The target is a DUF1456 family protein from an unclassified Gilliamella, possibly just one domain of it: MLFIMQANKIFNNLLHLAGLVETLDVVVELMKKSGYEVSISQIRDWRRSKNSKNYRAVPDYALEVLFNYLFDLKKSNVKNVL

The starting binder is an antibody Fv, with heavy and light variable domains: VH: QVQLQQSGAELVRPGTSVKISCKASGYQVTIYYIGWVKQRPGHGLEWIGDIHHGIEKINYNEKFKGKATLTADTSSSTAYMQLSSLTSEDSAVYFCATNILGRKYWGQGTTLTVSS VL: DIQMTQSSSSFSVSLGDRTTITCKASEDVQDDVAWFQQKPGNAPRLLISGANMLETGVPSRFSGSGSGKDYTLSITSLQTEDVATYYCQQYYGRPKTFGGGTKLEIK

The predicted pose of the binder on its target:
């Protein structure tokens, strides 16, 4: 189960890379724009290690939404930074 | 090269308002949120609020609701904080800050002095 | 509001020594803790986020640890440029809150 044990850590690292770890309400809005109703409590649980009482495995869509957000930022930055 | 450039020092009278600017260069202000922090000698650091213009989300520390108003202008890539009904308690250094791809960037600070 | 308490307001430390600064949260903040360095006249500088994630460009003599309510910043082999005030911050709850700061001085 090595792949499953890394997913929540990947999600947490994506939050840090996106600069959204301090504003999880923005993550709620990003999920909503992609058609998913999530709560801040769910997002916090997706950041927990497998050994935590409140552990919830991050769903694939949450990783996808956050990764696509970062990918879209890169495309926008290329156009606007230069 | 990411930079946050704040407006210069202000010396103002009690009861007036002031608007502090934070110009983002190297990226567009709509992409990442801008947070604001107050620092007074002997009182440490206080989070005022943050604004993410691109998704139209503004969060305030309840302590600063009615005191601070956060806005942003996309055409100039500038965030603003207006402080109203100024008192001597508002004399402080104010910083804007953002987080871009996991890195924290700070403006240089704006010193506000409220003097009768 | 979540309170962040730094137990010492200042330390005097010899060059080359190891020091630690502690920060206690009033409730579990799930490792959403940052450490900042600030020198007079400057903006704060991020050292550590997520309790233990060293910021790019920060010397490896800085490290963070802790979980739950109890967090620690460690500085090994203290250098003269490490003279500063250090703040912890939690960003788990709103409002985000800072510790009172710890001023580090050289003996």
């Amino acid at each position: 189960m090595l792949f499953i044990m890394q997913a929540n850590k990947i999600f947490n690292n994506l939050l840090h890379l996106a600069g959204l770890v301090e504003t999880l309400d923005v993550v709620v809005e990003l999920m909503k724009k992609s058609g998913y109703e999530v709560s801040i409590s769910q997002i916090r649980d997706w950041r927990r290690s497998k050994n935590s009482k409140n552990y919830r495995a991050v769903p694939d869509y949450a990783l996808e939404v956050l990764f696509n957000y970062l990918f879209d930022l890169k495309k926008s930055n290329v156009k606007n930074v230069l | 090269q990411v930079q946050l450039q704040q407006s210069g020092a202000e010396l103002v009278r009690p009861g007036t308002s002031v608007k502090i600017s934070c110009k983002a260069s190297g990226y567009q202000v709509t992409i990442y949120y801008i947070g604001w922090v107050k620092q007074r000698p002997g009182h440490g650091l206080e989070w005022i609020g943050d604004i993410h213009h691109g998704i139209e989300k503004i969060n305030y520390n309840e302590k600063f609701k009615g005191k601070a108003t956060l806005t942003a202008d996309t055409s100039s890539s500038t965030a603003y904080m207006q402080l109203s009904s100024l008192t001597s308690e508002d004399s402080a250094v104010y910083f804007c800050a953002t987080n871009i791809l996991g890195r924290k960037y700070w403006g240089q600070g704006t010193t506000l002095t409220v003097s009768s | 509001d979540i309170q962040m308490t730094q137990s010492s307001s200042s330390f005097s430390v010899s060059l080359g020594d190891r020091t630690t600064i502690t920060c206690k949260a009033s409730e579990d903040v799930q490792d959403d803790v940052a450490w900042f360095q600030q020198k007079p006249g400057n903006a704060p500088r991020l050292l550590i986020s997520g309790a233990n994630m060293l910021e790019t460009g920060v010397p490896s003599r800085f490290s963070g640890s802790g979980s739950g309510k109890d967090y620690t910043l460690s500085i090994t082999s203290l250098q003269t440029e490490d003279v500063a005030t250090y703040y912890c911050q939690q960003y788990y709850g709103r409002p985000k809150t800072f510790g009172g700061g710890t001023k580090l001085e050289i003996k």

The site combines an acidic stretch around Glu22, Asp25 and Glu29, a basic patch at Arg44, Arg47 and Arg48, and a helical surface bearing His16 and Leu73. Binder residues are always labelled heavy or light, numbered sequentially along each chain; unlabelled residues are the target's. All the structures and binding effects here come from computation, with nothing measured.

We begin with heavy Tyr33 to Arg, heavy Asp50 to Gln, heavy Ile55 to Leu and heavy Leu101 to Ile, a set classed as reducing predicted affinity. Heavy Arg33 turns a hydrogen bond with Glu22 into a salt bridge, and heavy Leu55 trades Glu29 for Leu30 and Lys33. But heavy Gly102 loses its backbone hydrogen bond to His16, which may offset those gains. The starting design remains the running best.

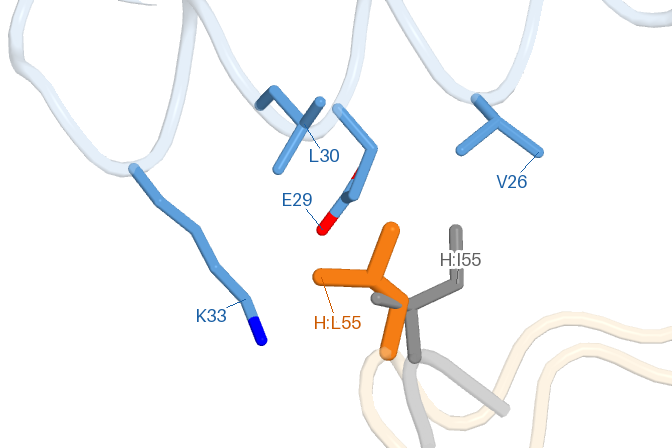
Heavy Ile55 to Leu near Val26, Glu29, Leu30 and Lys33, with the old side chain gray, the new one orange and target residues blue. In every panel, a dashed line is a polar contact in that particular model; only those that persist from model to model count as bonds in the text.

Per the model, heavy Asn99 to Ser, heavy Gly102 to Ser, light Ser49 to Ala and light Gly93 to Trp probably leave affinity about the same. Light Trp93 spreads over Ile40, Ser41 and Arg44, while heavy Ser102 gives up the backbone bond to His16. The binder shifts, and heavy Tyr33 switches its hydrogen bond from Glu22 to Asp25. Gains and losses seem to cancel, and nothing is kept.

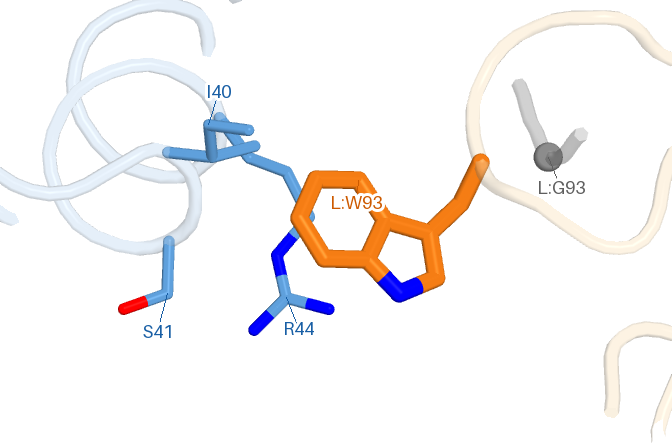
Light Gly93 to Trp, with Ile40, Ser41 and Arg44.

Next come heavy Tyr32 to Asn, heavy Tyr33 to His, light Gly50 to Asn and light Arg94 to Glu; against the running best, the computed outcome is negative for binding. Light Arg94 had a salt bridge with Asp25, and glutamate puts like charges together there. As the pose moves, Glu22 loses its hydrogen bond from heavy position 33 and its salt bridge with light Lys96. A new bond from light Asn50 to Arg47 apparently cannot compensate.

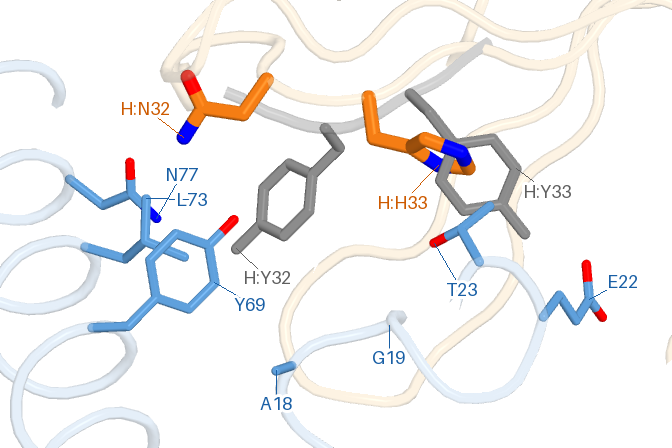
Heavy Tyr32 to Asn and heavy Tyr33 to His, with Glu22, Thr23 and Leu73 among the residues drawn.

With heavy Asn99 to Lys, heavy Lys104 to His and light Met53 to Tyr, predicted binding heads sharply downward. The model cannot place this variant reliably, so we only know the old contacts: heavy Asn99 against Gly19, light Met53 against His16, and heavy Lys104 paired with Glu22. Histidine, mostly uncharged, is plausibly a poor substitute in that salt bridge.

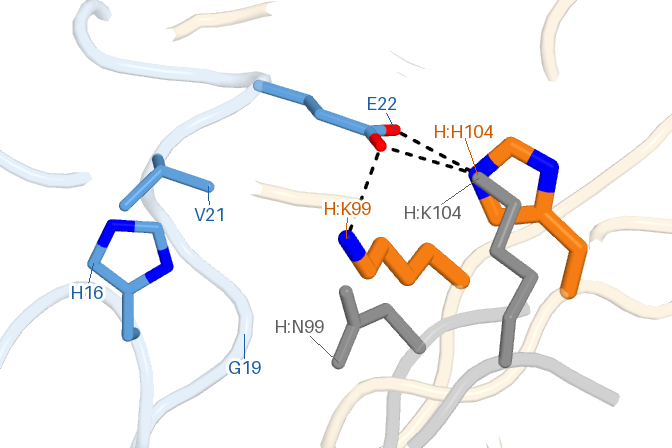
Heavy Asn99 to Lys and heavy Lys104 to His, with His16, Gly19, Val21 and Glu22.

Against this target, heavy Gln28 to Asp, heavy Leu101 to Phe and light Met53 to Arg make for a far better predicted binder. Heavy Leu101 only grazed the surface, whereas phenylalanine rests on Leu70, Leu73 and Lys74. A larger nonpolar ring covering exposed leucines is an attractive explanation, though the mutations arrive together. Light Arg53 keeps the His16 contact, heavy Asp28 lets go of Asn80, and heavy Tyr32 gains a hydrogen bond to Asn77. All three mutations enter the new running best.

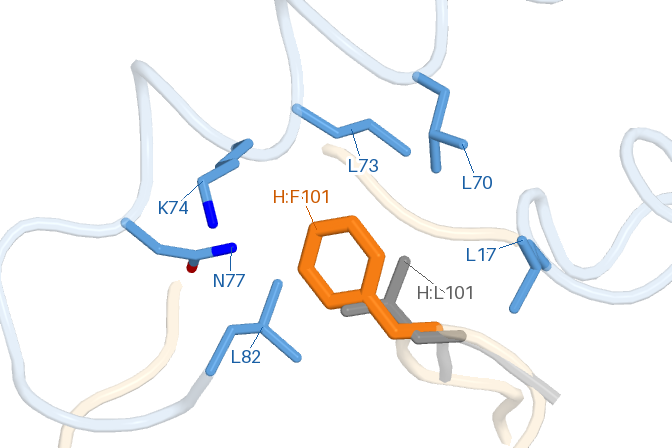
Heavy Leu101 to Phe, with Leu70, Leu73, Lys74 and their neighbours.

Introducing heavy His52 to Tyr, heavy Lys57 to His, heavy Asn59 to Arg and heavy Lys104 to Thr greatly decreases predicted affinity, and no dependable structure emerges. The original residues all touched the target, including heavy His52 bonded to Tyr69, heavy Asn59 to Asp25 and heavy Lys104 to Glu22. Removing two lysines beside an acidic surface may be costly, even with an arginine added.

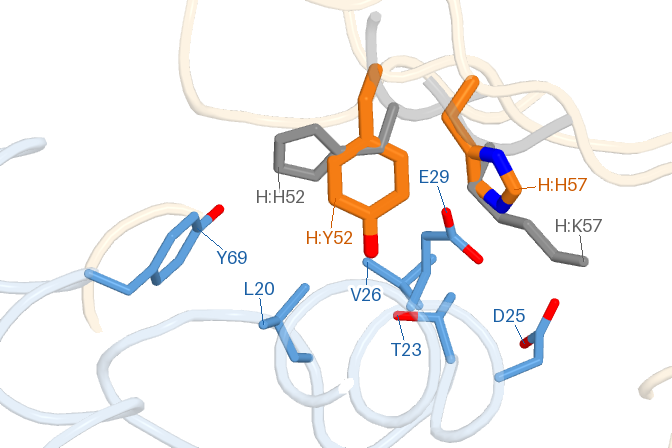
Heavy His52 to Tyr and heavy Lys57 to His, laid onto the earlier pose near Asp25, Val26, Glu29 and Tyr69.

Heavy Phe101 to Leu, light Tyr92 to Asn and light Lys96 to Arg are classed as strongly reducing predicted affinity. In a shifted pose, heavy Leu101 touches Ala18 and Leu73 but no longer Leu70 or Lys74. Light Asn92 keeps the backbone bond to Arg44 without the ring's packing, and light Arg96 loses the Glu22 salt bridge. This fits a useful role for the phenylalanine without isolating it.

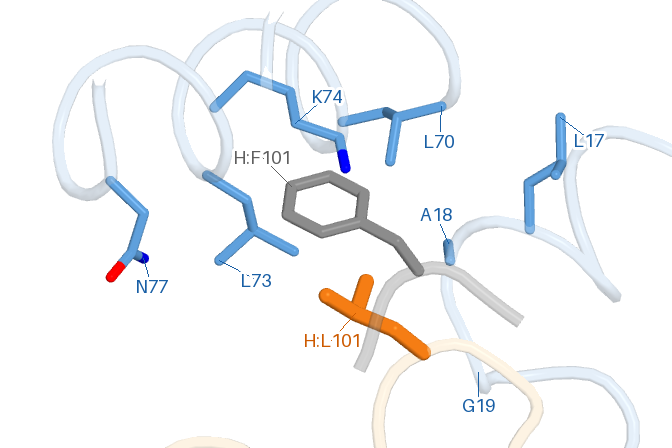
Heavy Phe101 to Leu, with Ala18, Leu70, Leu73 and Lys74 among the residues drawn.

According to the model, heavy Lys57 to Arg, heavy Phe101 to Tyr and light Tyr91 to Trp probably lower affinity a great deal. Each looks conservative, yet the complex can no longer be modelled with confidence. A hydroxyl may sit poorly beside Leu70 and Leu73, or tryptophan may fit differently against Val21 and Glu22; we cannot tell which matters.

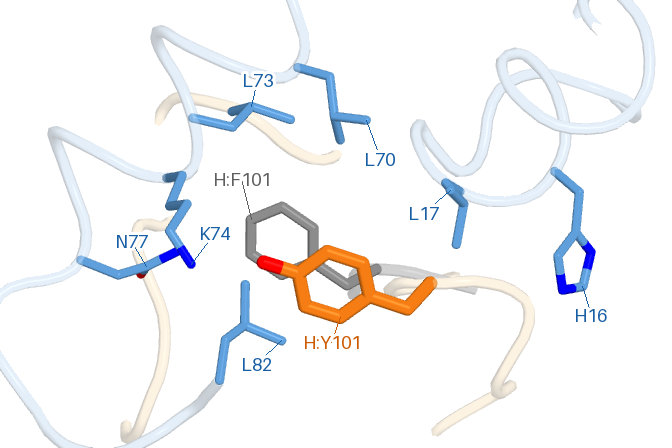
Heavy Phe101 to Tyr, laid onto the earlier pose near Leu70, Leu73 and Lys74.

For heavy Tyr27 to Phe, heavy Gly102 to Ser and light Asp32 to Ser, the computed outcome is strongly negative relative to the running best, and the pose is uncertain. Heavy Gly102 had backbone bonds to His16 and Leu17, and light Asp32 a salt bridge with Arg47. Serine at heavy 102 appeared earlier in a neutral set, so suspicion leans toward the lost charge.

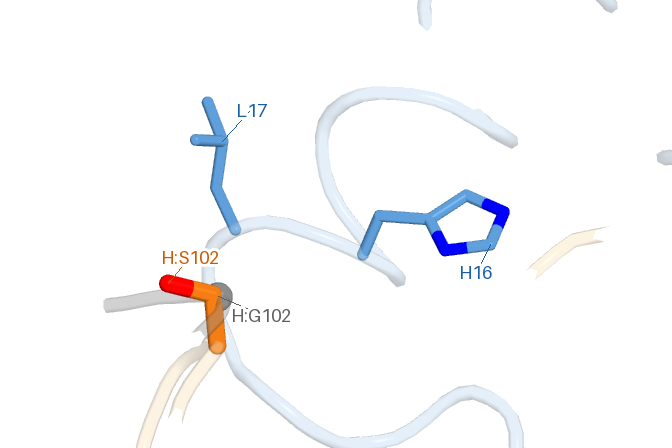
Heavy Gly102 to Ser, with His16 and Leu17.

Now take heavy Asp50 to Ser, light Tyr91 to Trp and light Tyr92 to His: the predicted direction for binding is steeply downward. Both new rings keep the old contacts, and light Trp91 even adds a hydrogen bond to the Val21 backbone. Elsewhere, heavy Tyr33 comes off Glu22 and heavy Glu56 loses a salt bridge with Lys33. These contacts hardly explain so large a drop.

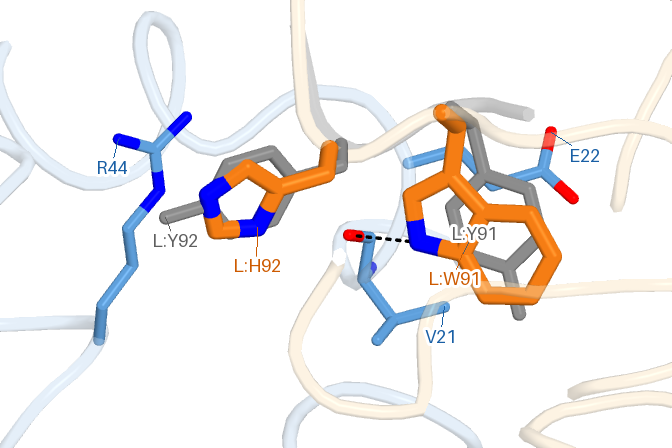
Light Tyr91 to Trp and light Tyr92 to His, with Val21, Glu22 and Arg44.

Heavy Phe101 to Lys, light Tyr91 to His and light Arg94 to Tyr make for a much worse binder in the prediction, with no trustworthy placement on the target. Lysine brings charge where a ring covered two leucines, next to the positive Lys74. Light position 94 also loses the charge that paired with Asp25. Either mismatch could contribute.

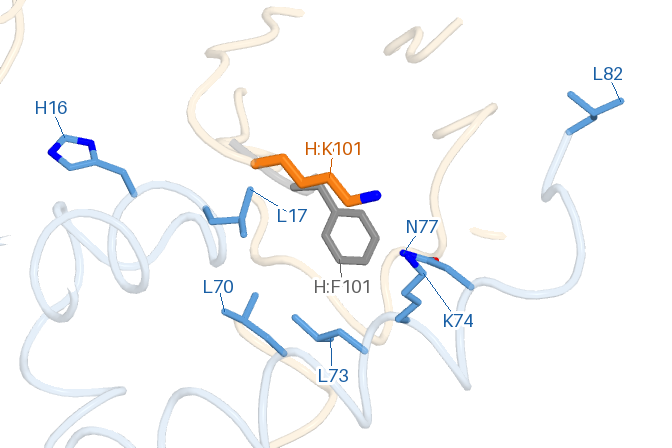
Heavy Phe101 to Lys, with Leu70, Leu73, Lys74 and their neighbours.

Introducing heavy His53 to Pro, heavy Ile55 to Leu, light Gln30 to Glu and light Lys96 to His increases predicted affinity. Light Glu30 swaps a hydrogen bond to the Arg44 backbone for a salt bridge with Arg48, a plausible gain on this basic patch. Light His96 loses the Glu22 salt bridge but keeps its packing and its bond to that residue's backbone. Heavy Leu55 retains Glu29, heavy Pro53 makes no lasting contact, and heavy Tyr32 moves from Leu73 and Asn77 to Ala18 and Gly19. All four are carried into the running best.

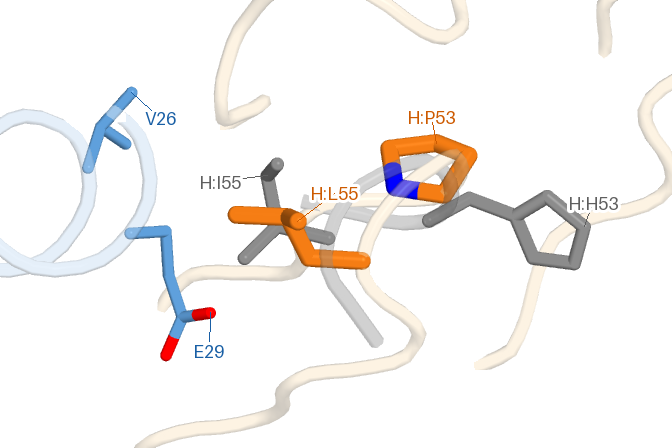
Heavy Ile55 to Leu and heavy His53 to Pro near Val26 and Glu29, with the old binder laid onto the new pose.

Heavy Val29 to Phe, heavy Glu56 to Gly, heavy Arg103 to Glu and light His96 to Leu fall in the strongly affinity-reducing class, as computed. Light Leu96 still touches Glu22, but its side chain cannot hydrogen-bond to that backbone. The three heavy positions have no persistent target contact before or after, so any effect is presumably indirect. Heavy Tyr32 and heavy Tyr33 do lose their bonds to Ala18 and Asp25.

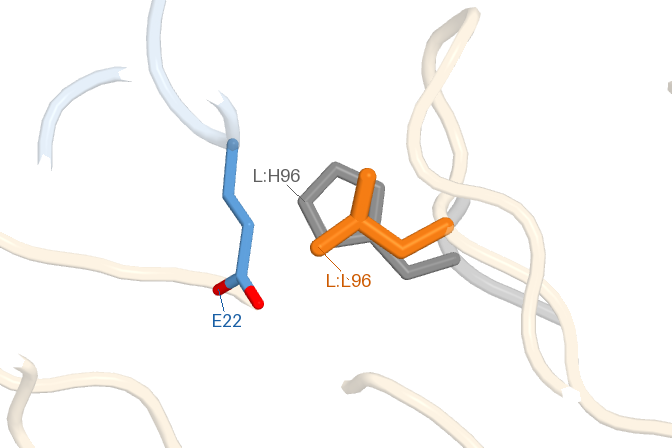
Light His96 to Leu, with Glu22.

Per the model, heavy Asp50 to Leu, heavy Asn99 to Val, light Tyr92 to Gln and light Arg94 to Tyr probably weaken binding greatly. Heavy Val99 cannot keep asparagine's hydrogen bond to Glu22, and light Tyr94 offers Asp25 a hydrogen bond in place of a salt bridge. Light Gln92 adds a bond to Arg44 and heavy Leu50 settles against Thr23, but poorer partners for the two acids may outweigh both.

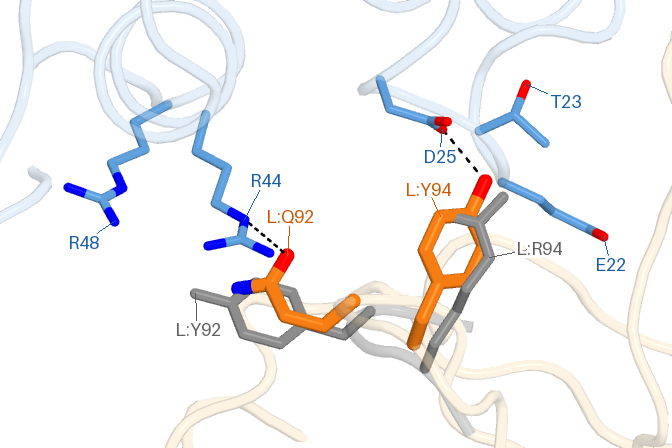
Light Arg94 to Tyr and light Tyr92 to Gln, with Glu22, Thr23, Asp25, Arg44 and Arg48.

Compared with the running best, heavy Lys57 to Arg, light Ser49 to Glu, light Tyr92 to Trp and light Gly93 to Glu compute as strongly negative for binding. Yet heavy Arg57 pairs with Asp25 as well as Glu29, light Glu49 bonds to His16, and light Glu93 pairs with Arg44. Light Trp92 covers three arginines, though it loses the backbone bond to Arg44, and heavy Tyr32 leaves Ala18 and Gly19. The contacts do not readily account for this result.

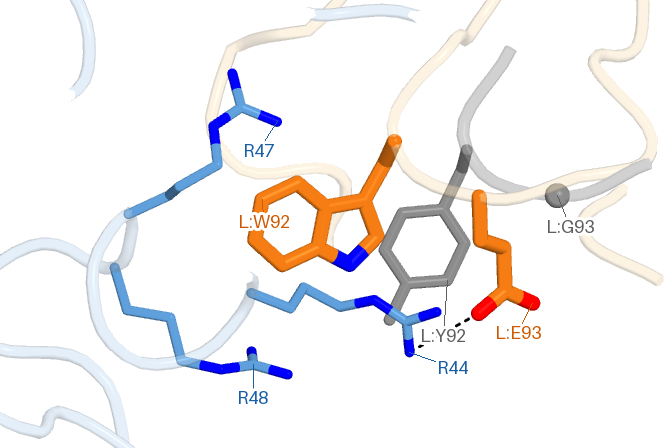
Light Tyr92 to Trp and light Gly93 to Glu, with Arg44, Arg47 and Arg48.

With heavy Asn99 to Arg, heavy Lys104 to Glu, light Arg53 to Pro and light Tyr91 to Trp, the modelled direction for binding is far downward. Reversing the charge at heavy 104 removes a Glu22 salt bridge, and heavy Arg99 merely lies against that acid. Light Pro53 abandons hydrogen bonds to Asn13 and His16. The binder shifts, and although light Trp91 reaches His16, the lost polar contacts probably count for more.

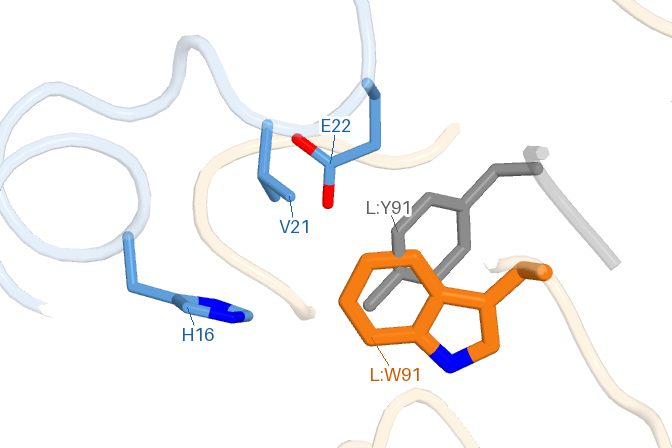
Light Tyr91 to Trp, with His16, Val21 and Glu22.

The best design overall comes from the twelfth trial, with a confidently modelled interface and far better predicted binding than the start: VH: QVQLQQSGAELVRPGTSVKISCKASGYDVTIYYIGWVKQRPGHGLEWIGDIHPGLEKINYNEKFKGKATLTADTSSSTAYMQLSSLTSEDSAVYFCATNIFGRKYWGQGTTLTVSS VL: DIQMTQSSSSFSVSLGDRTTITCKASEDVEDDVAWFQQKPGNAPRLLISGANRLETGVPSRFSGSGSGKDYTLSITSLQTEDVATYYCQQYYGRPHTFGGGTKLEIK

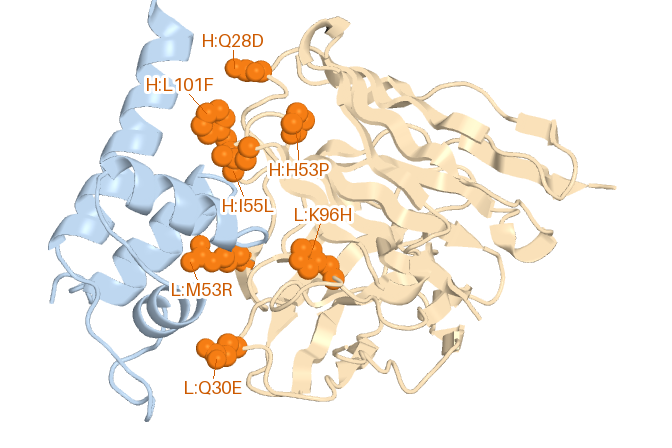
The whole final complex, target pale blue and binder pale orange, with side chains that differ from the start as orange spheres.

So what does this target want? Because every trial combines mutations, the lessons are inferences. The predictions favor matched charges: heavy Lys104 at Glu22, light Arg94 at Asp25 and heavy Lys57 at Glu29, with acidic light Asp32 and light Glu30 facing Arg47 and Arg48. They favor a nonpolar phenylalanine at heavy 101 over Leu70 and Leu73, and tyrosines at heavy 32, heavy 33, light 91 and light 92. They also favor hydrogen-bond donors: heavy Asn99 and light His96 around Glu22, and light Arg53 beside Asn13 and His16.

The predictions argue against removing or reversing the charges at heavy 104, light 94 and light 32, putting polar groups at heavy 101, or enlarging light 91 to tryptophan. And they warn against trusting extra contacts alone, since even added salt bridges can accompany much weaker predicted binding.